The target was an acetyltransferase domain protein from Paenibacillus, represented by this sequence: MNTRMAVSVNEVTKEQVQAAIDFMVGIRSEVFPMLQNDPLPKDMADFEQVYLGPEDASFFVASAEDGRVVGTIGVLRYDDRIEAIRGRYNQESVAEIVRCFVGPAARRAGVGSLLFRKAANFAMDAGYPMLYLHTHHFLSGAVAFWQRQGFSIFLDQRDDWETIHMERSKSCSIE

The starting design was a minibinder of 64 residues: MLKIRYVIYEGETFTIIQWRSKNTGKLEYMLYPPDVDATVTVTAENFEEAAEELFRRYEELLAQ

Structure prediction before any mutation:
Amino acid sequence: MNTRMAVSVNEVTKEQVQAAIDFMVGIRSEVFPMLQNDPLPKDMADFEQVYLGPEDASFFVASAEDGRVVGTIGVLRYDDRIEAIRGRYNQESVAEIVRCFVGPAARRAGVGSLLFRKAANFAMDAGYPMLYLHTHHFLSGAVAFWQRQGFSIFLDQRDDWETIHMERSKSCSIE
Amino acid sequence: MLKIRYVIYEGETFTIIQWRSKNTGKLEYMLYPPDVDATVTVTAENFEEAAEELFRRYEELLAQ
Repeated sequence: MNTRMAVSVNEVTKEQVQAAIDFMVGIRSEVFPMLQNDPLPKDMADFEQVYLGPEDASFFVASAEDGRVVGTIGVLRYDDRIEAIRGRYNQESVAEIVRCFVGPAARRAGVGSLLFRKAANFAMDAGYPMLYLHTHHFLSGAVAFWQRQGFSIFLDQRDDWETIHMERSKSCSIE
Repeated sequence: MLKIRYVIYEGETFTIIQWRSKNTGKLEYMLYPPDVDATVTVTAENFEEAAEELFRRYEELLAQ
């Protein structure tokens, strides 16, 4: 009946950084086991420089009542690094949504939507006209989740990773 | 290099991902359930052997 997990979502504090990194590493090893022998990604290794230093970047955590991190989402200025979509955003700054991870215990509690709302509000306040992300078709439910958040697919890359590129303008209404 | 296959099991679509382990050189396989967030990974010689073991372990997880 009343089984929904109580969570709070906040911009990550310096004191939460290591817990957020540990959470992401755990989820990454579970969801992307083929990457477990790769070096720690740069945005995790240089977390504060990447997410807390720039005024146009941010990172949010969802915390359970006991303080445990149960979800993450990051916002970065997109740097046009992805060859398949290079040049699509030449004329405008675009906020890239990254590291949207929701732990097993927090799934089905609307935590992903709460995290995205915080990230989207930050991107709006920072002046971004567009949100961008990519996901993979093999991640069950991911494309549908982002479509419910107002994203539309603009490129199905059809590569080995089944990469799906999605975007949302700031004027998009969520149902 | 990833190889991804979609498998119908008891009316639901599951995803099986194959990759070669950099450490062992062996083929590893992971099962993604459509509505359960638990994943299962096995080493196997081929996709058919992997699928049998993946679904067996998945059913064991659900029984807990």

The site consisted mostly of target loops. Val31, Pro33, Met34, Phe138, Leu139 and Trp161 offered a hydrophobic surface, accompanied by the polar or charged Glu30, Asn37, Asp38, Arg107, Ser140, Asp160 and Glu162. The binder met it with three strands and several loops. Each design was made from, and compared with, the best one so far, here called the parent. All structures were computed, so every effect on binding described here is a prediction and not a measurement.

The first design carried I4N, in the binder's first strand, where Ile4 had rested against target Phe138 and Glu162. The mutation was predicted to destabilize the complex. No reliable binding arrangement emerged, but a polar amide was probably a poor substitute for a hydrocarbon side chain beside an aromatic ring.

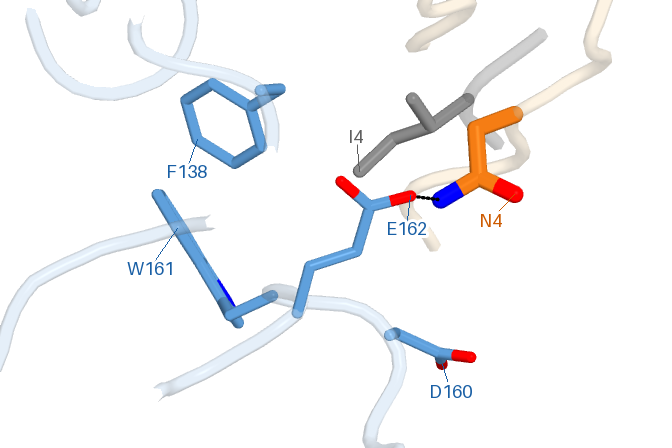
I4N beside target Phe138 and Glu162, with the old side chain in gray, the new one in orange and target residues in blue. The close-ups each come from a single predicted structure, whose polar contacts are dashed; the text follows the consensus of the predictions, so the two can differ.

A38P altered a binder loop alanine that had no consistent contact with the target. Predicted binding was essentially unchanged, and the parent was kept. The proline likewise formed no lasting contact, suggesting that the loop tolerated a more constrained backbone here without profiting from it.

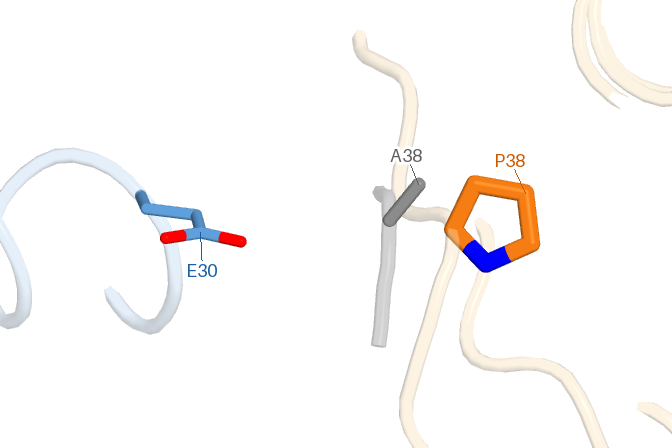
A38P, shown with target Glu30.

M1H+L2K changed the binder's N-terminus, where Met1 had grazed target Asp160 and Leu2 had lain against target Met34 and Trp161. By the model, this design was far less likely to bind, and it could not be placed with confidence. A charged lysine between hydrophobic side chains was a plausible cause, although its effect was not separated from that of the histidine.

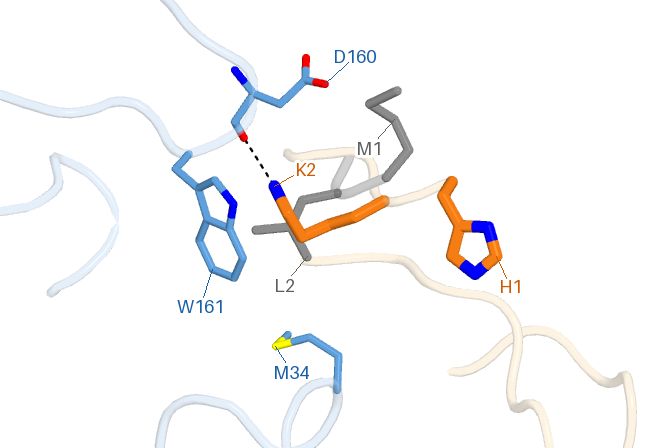
M1H+L2K, with target Met34, Asp160 and Trp161.

I4M returned to the binder isoleucine that touched target Phe138 and Glu162. The calculation disfavored it and gave no dependable picture of the new contacts. Since both methionine and asparagine fell short, hydrophobicity alone seemed insufficient. The branched shape of isoleucine, which suits a strand, may also have mattered.

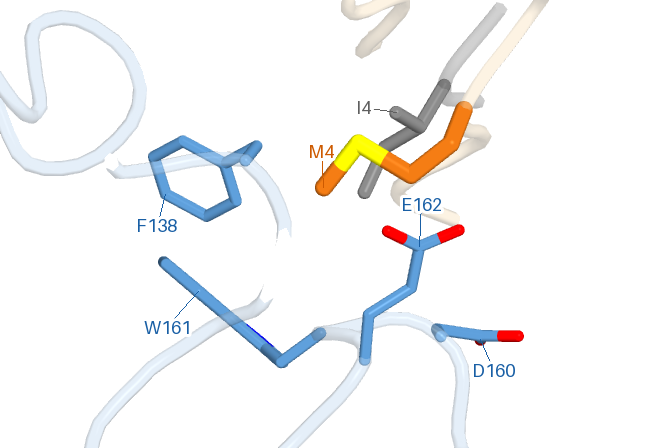
I4M among target Phe138, Asp160, Trp161 and Glu162.

L2K+I17V replaced the binder leucine beside target Met34 and Trp161 and shortened Ile17, a second-strand residue that met target Phe138. The pair was predicted to diminish binding greatly, leaving the binder's position uncertain. Both designs containing Lys2 had now fared badly, which cast suspicion on the loss of the leucine's nonpolar contacts.

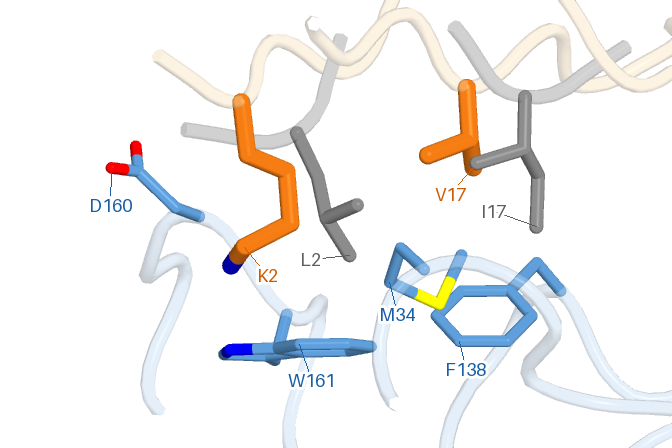
L2K+I17V, with target Met34, Phe138 and Trp161.

I17V+T41V combined the same shortening beside target Phe138 with a mutation of binder Thr41, a loop residue that had only brushed target Pro33. This design was expected to be a stronger binder and became the parent. Val17 still met Phe138, while Val41 settled against target Pro33. Elsewhere, backbone hydrogen bonds appeared from binder Leu2 to target Asp160 and from binder Pro33 to target Ser140, while binder Thr39 lost its bond to the backbone of target Glu30. Exchanging threonine's hydroxyl for a methyl plausibly suited the nonpolar proline ring, though neither mutation was tested alone. The result also pointed to Lys2 as the main liability in the preceding design.

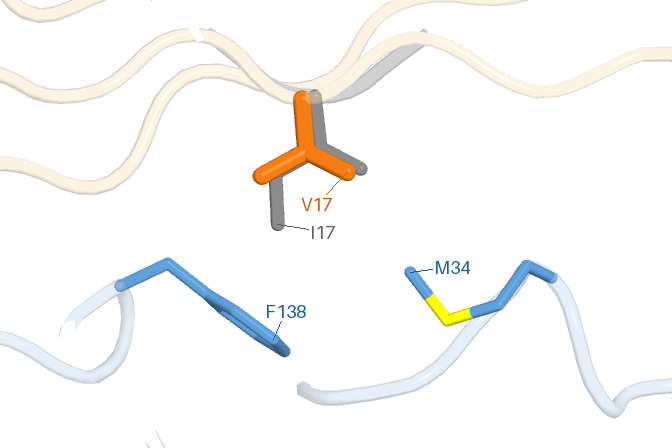
I17V, with target Met34 and Phe138.

E28L+P33R changed binder Glu28, a third-strand residue in slight contact with target Gln36, and binder Pro33, the loop residue with a backbone hydrogen bond to target Ser140. The calculation strongly disfavored the combination. With no trustworthy complex to inspect, the contacts could not explain the loss or assign it to either mutation.

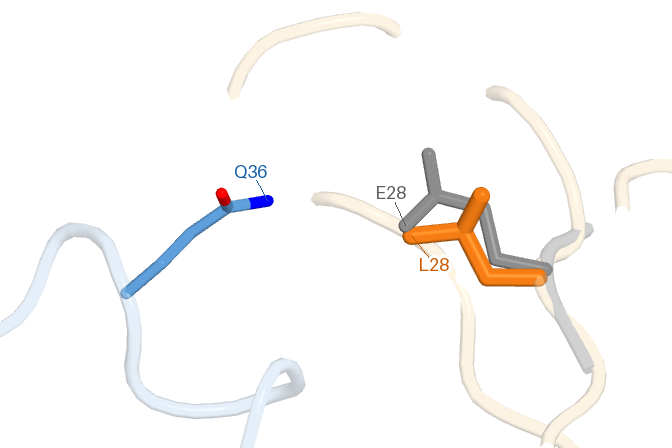
E28L near target Gln36, with the variant superimposed on the parent's pose.

I4W+Y6Q altered the first strand, where binder Ile4 had touched target Phe138 and Glu162, and Tyr6 had both leaned on and hydrogen-bonded to Glu162. Together the mutations were predicted to destabilize the complex severely. Trp4 made its own contact and hydrogen bond with Glu162 but did not engage Phe138, Gln6 had no stable partner, and the backbone bond from binder Leu2 to target Asp160 disappeared. The bulky indole may have displaced this edge of the binder, while glutamine probably lacked the reach and flat surface of tyrosine.

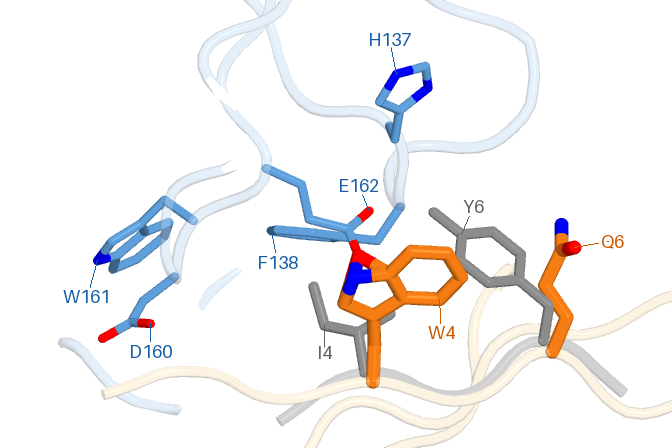
I4W+Y6Q, with target His137, Phe138, Asp160 and Glu162.

P33S+D35G replaced two binder loop residues: the proline whose backbone bonded to target Ser140, and an aspartate with no persistent target contact. The pair was predicted to boost binding and was carried forward. Ser33 only skimmed Ser140, and Gly35 only skimmed target Arg108, so direct contacts did not account for the gain. Removing a proline and adding a glycine may have let the loop adopt a less strained shape.

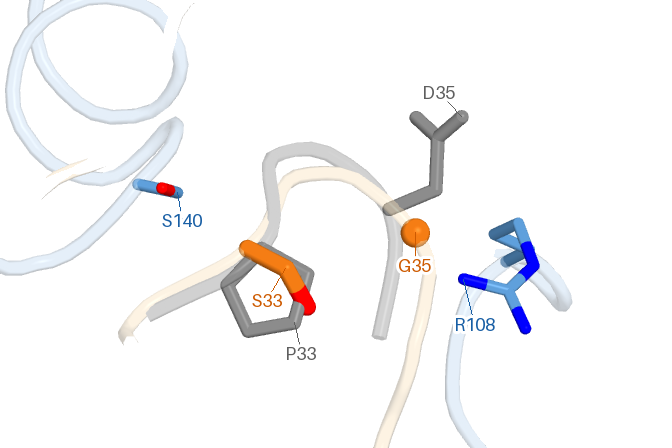
P33S+D35G, with target Arg108 and Ser140.

S33L+D37W enlarged the binder serine near target Ser140 and replaced binder Asp37, which lay against target Arg107 and formed salt bridges with Arg107 and Arg108. The design was expected to be a weaker binder than its parent. Leu33 remained marginal to the interface, and Trp37 contacted target Val31 instead of the arginines. That nonpolar contact may not have repaid the lost charge pairing, although the leucine could also have contributed.

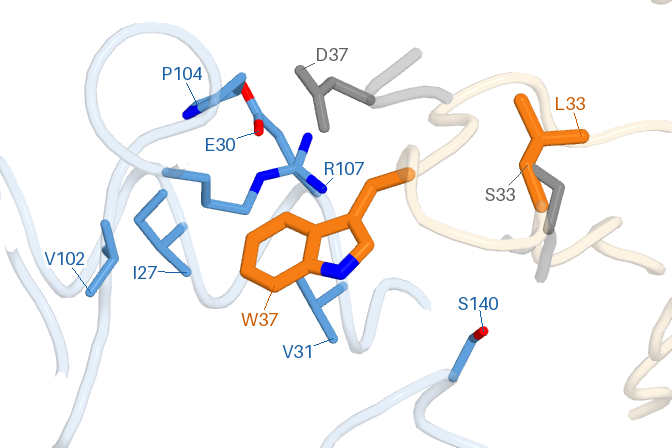
S33L+D37W, with target Val31, Pro104, Arg107 and Ser140.

I4N+Y32I joined the earlier mutation beside target Phe138 and Glu162 to one in the third strand. There, binder Tyr32 had hydrogen-bonded to the backbone of target Val31 and nestled against target Phe138 and Leu139. The model rated this design much less likely to bind and found no convincing placement for it. Isoleucine could supply neither the ring nor the hydroxyl, which probably added to the penalty already seen for Asn4 on an earlier parent.

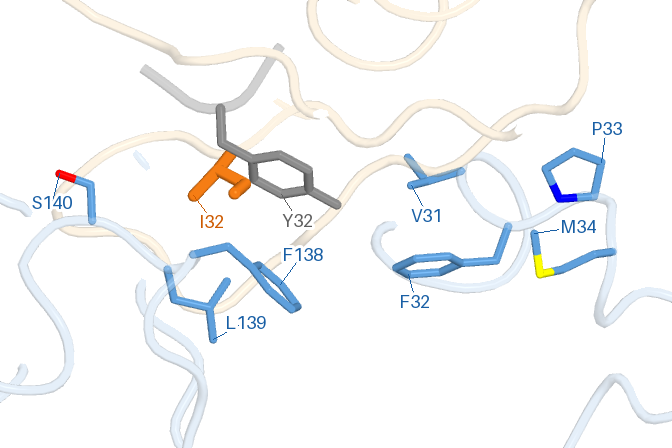
Y32I, with target Val31, Phe138 and Leu139.

V36G removed a binder loop side chain that had no regular partner on the target. The calculation neither favored nor disfavored it, so the valine stayed. Gly36 made only glancing contact with target Arg107 and Ser140, consistent with a position that contributed little.

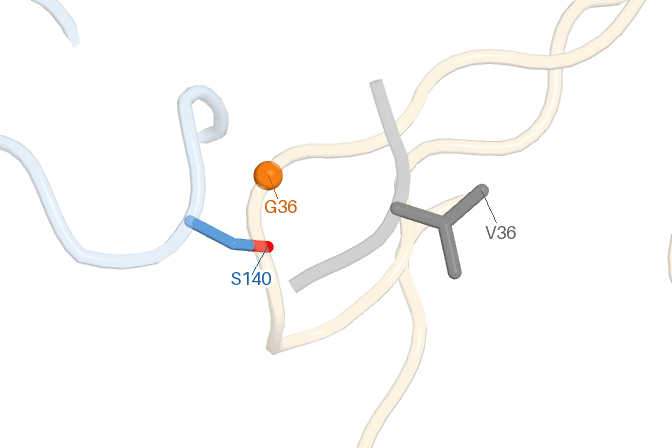
V36G near target Ser140, with the parent binder superimposed on the new pose.

V17M+Y32F lengthened binder Val17, next to target Phe138, and removed the hydroxyl from binder Tyr32, which had bonded to the backbone of target Val31 while lying against Phe138 and Leu139. This was predicted to diminish binding sharply, and the new contacts could not be assigned reliably. Loss of the hydrogen bond, crowding of Phe138 by methionine, or both could have been responsible.

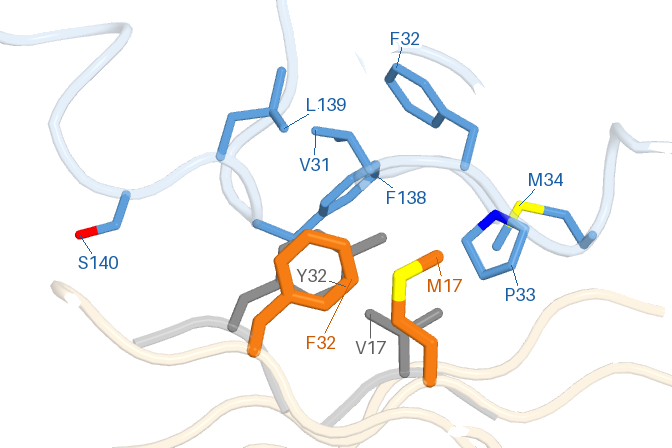
V17M+Y32F, with target Val31, Met34, Phe138 and Leu139.

G35D+D37F restored aspartate where binder Gly35 had grazed target Arg108, and replaced binder Asp37, the salt-bridge partner of target Arg107 and Arg108. By the model, the design was about as likely to bind as the parent, which was retained. Asp35 found no steady partner, while Phe37 lay against target Val31 and Arg107. The salt bridges therefore appeared replaceable. Unlike the earlier tryptophan, phenylalanine kept contact with Arg107, which may have compensated, though the accompanying mutations also differed.

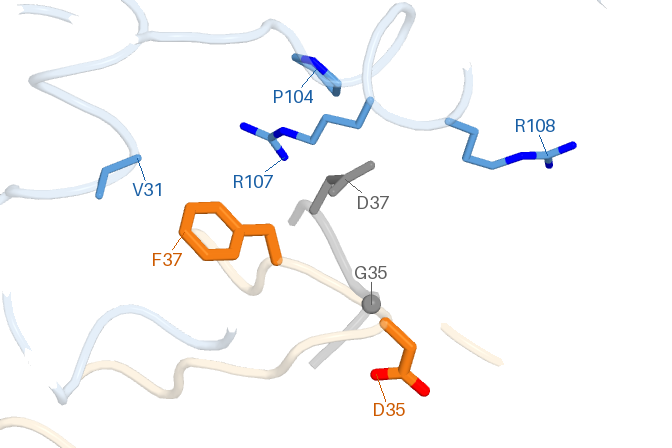
G35D+D37F, with target Val31, Arg107 and Arg108.

T15A trimmed a threonine in the binder's second strand that had rested on target Phe138. This single mutation was predicted to stabilize the complex greatly, and the design became the parent. Ala15 still touched Phe138, binder Tyr6 gained a hydrogen bond to the backbone of that residue, and binder Leu2 added packing against target Asp160. The smaller, nonpolar side chain probably left more room for the aromatic ring and allowed neighboring parts of the binder to seat more closely.

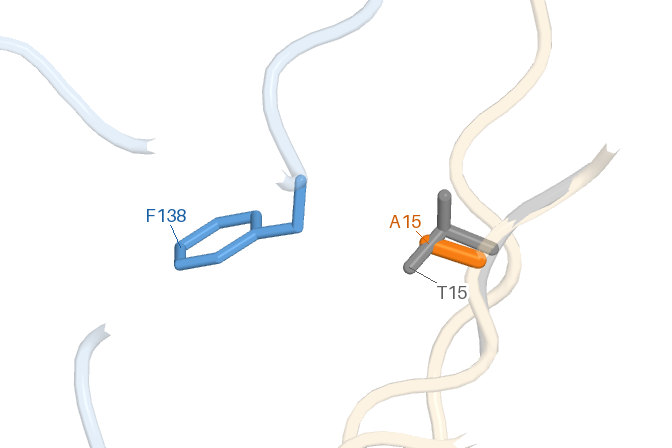
T15A beside target Phe138.

M1R+L2F changed binder Met1, now lying against target Asp160, and Leu2, which contacted target Met34, Asp160 and Trp161 and made a backbone hydrogen bond to Asp160. The design was expected to be a much weaker binder. Arg1 formed a salt bridge with Asp160, and Phe2 kept the leucine's partners while also reaching target Phe138, but the backbone bond was absent. The larger ring may have pushed the N-terminus out of position, although the arginine could have shared the blame. Additional contacts evidently did not guarantee a better fit.

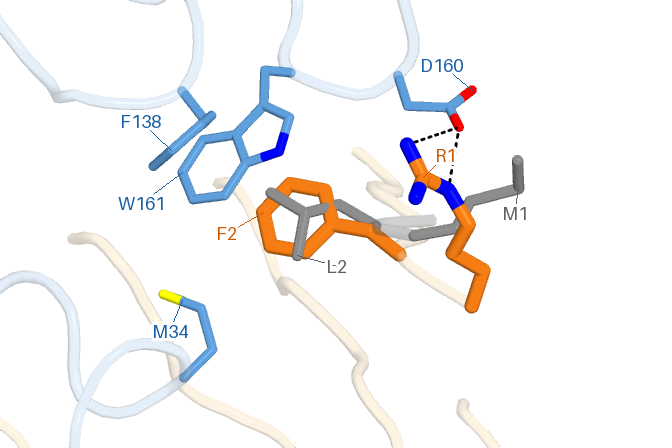
M1R+L2F, with target Met34, Phe138, Asp160 and Trp161.

The best design overall carried T15A+I17V+P33S+D35G+T41V and was strongly favored over the starting design by the calculation. Its modeled interface was a confident one, and its sequence was: MLKIRYVIYEGETFAIVQWRSKNTGKLEYMLYSPGVDATVVVTAENFEEAAEELFRRYEELLAQ

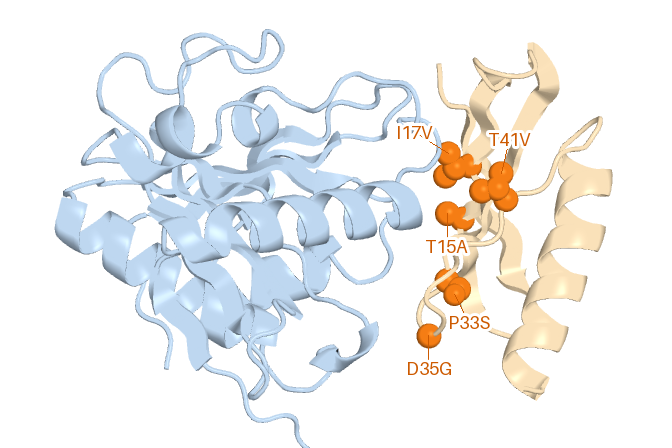
The final complex, with the target in pale blue, the binder in pale orange and the side chains that differ from the start as orange spheres.

Taken together, the predictions favored a binder that surrounded target Phe138 with closely fitting nonpolar side chains: branched isoleucine at binder position 4, small alanine at 15 and compact valine at 17. Ala15 gave the clearest gain attributable to one mutation. Binder Leu2 covered target Met34 and Trp161, and two binder tyrosines combined packing with hydrogen bonds, Tyr6 to target Glu162 and the Phe138 backbone, and Tyr32 to the target Val31 backbone. Hydrophobic Trp19, Met30 and Val41 of the binder covered target Pro33, while binder Lys22 and Asn23 paired with target Asp38 and Asn37, respectively. Of these five binder positions, only 41 was varied.

The binder loop spanning positions 36 to 38 was more tolerant, with position 37 accepting either aspartate or, alongside Asp35, phenylalanine against target Arg107. Just before it, Ser33 and Gly35 were favored as a pair. The predictions argued against asparagine or methionine at position 4 and, on the less direct evidence of paired mutations, against charge at position 2, large aromatic rings at 2 or 4, methionine at 17, and replacement of either interface tyrosine.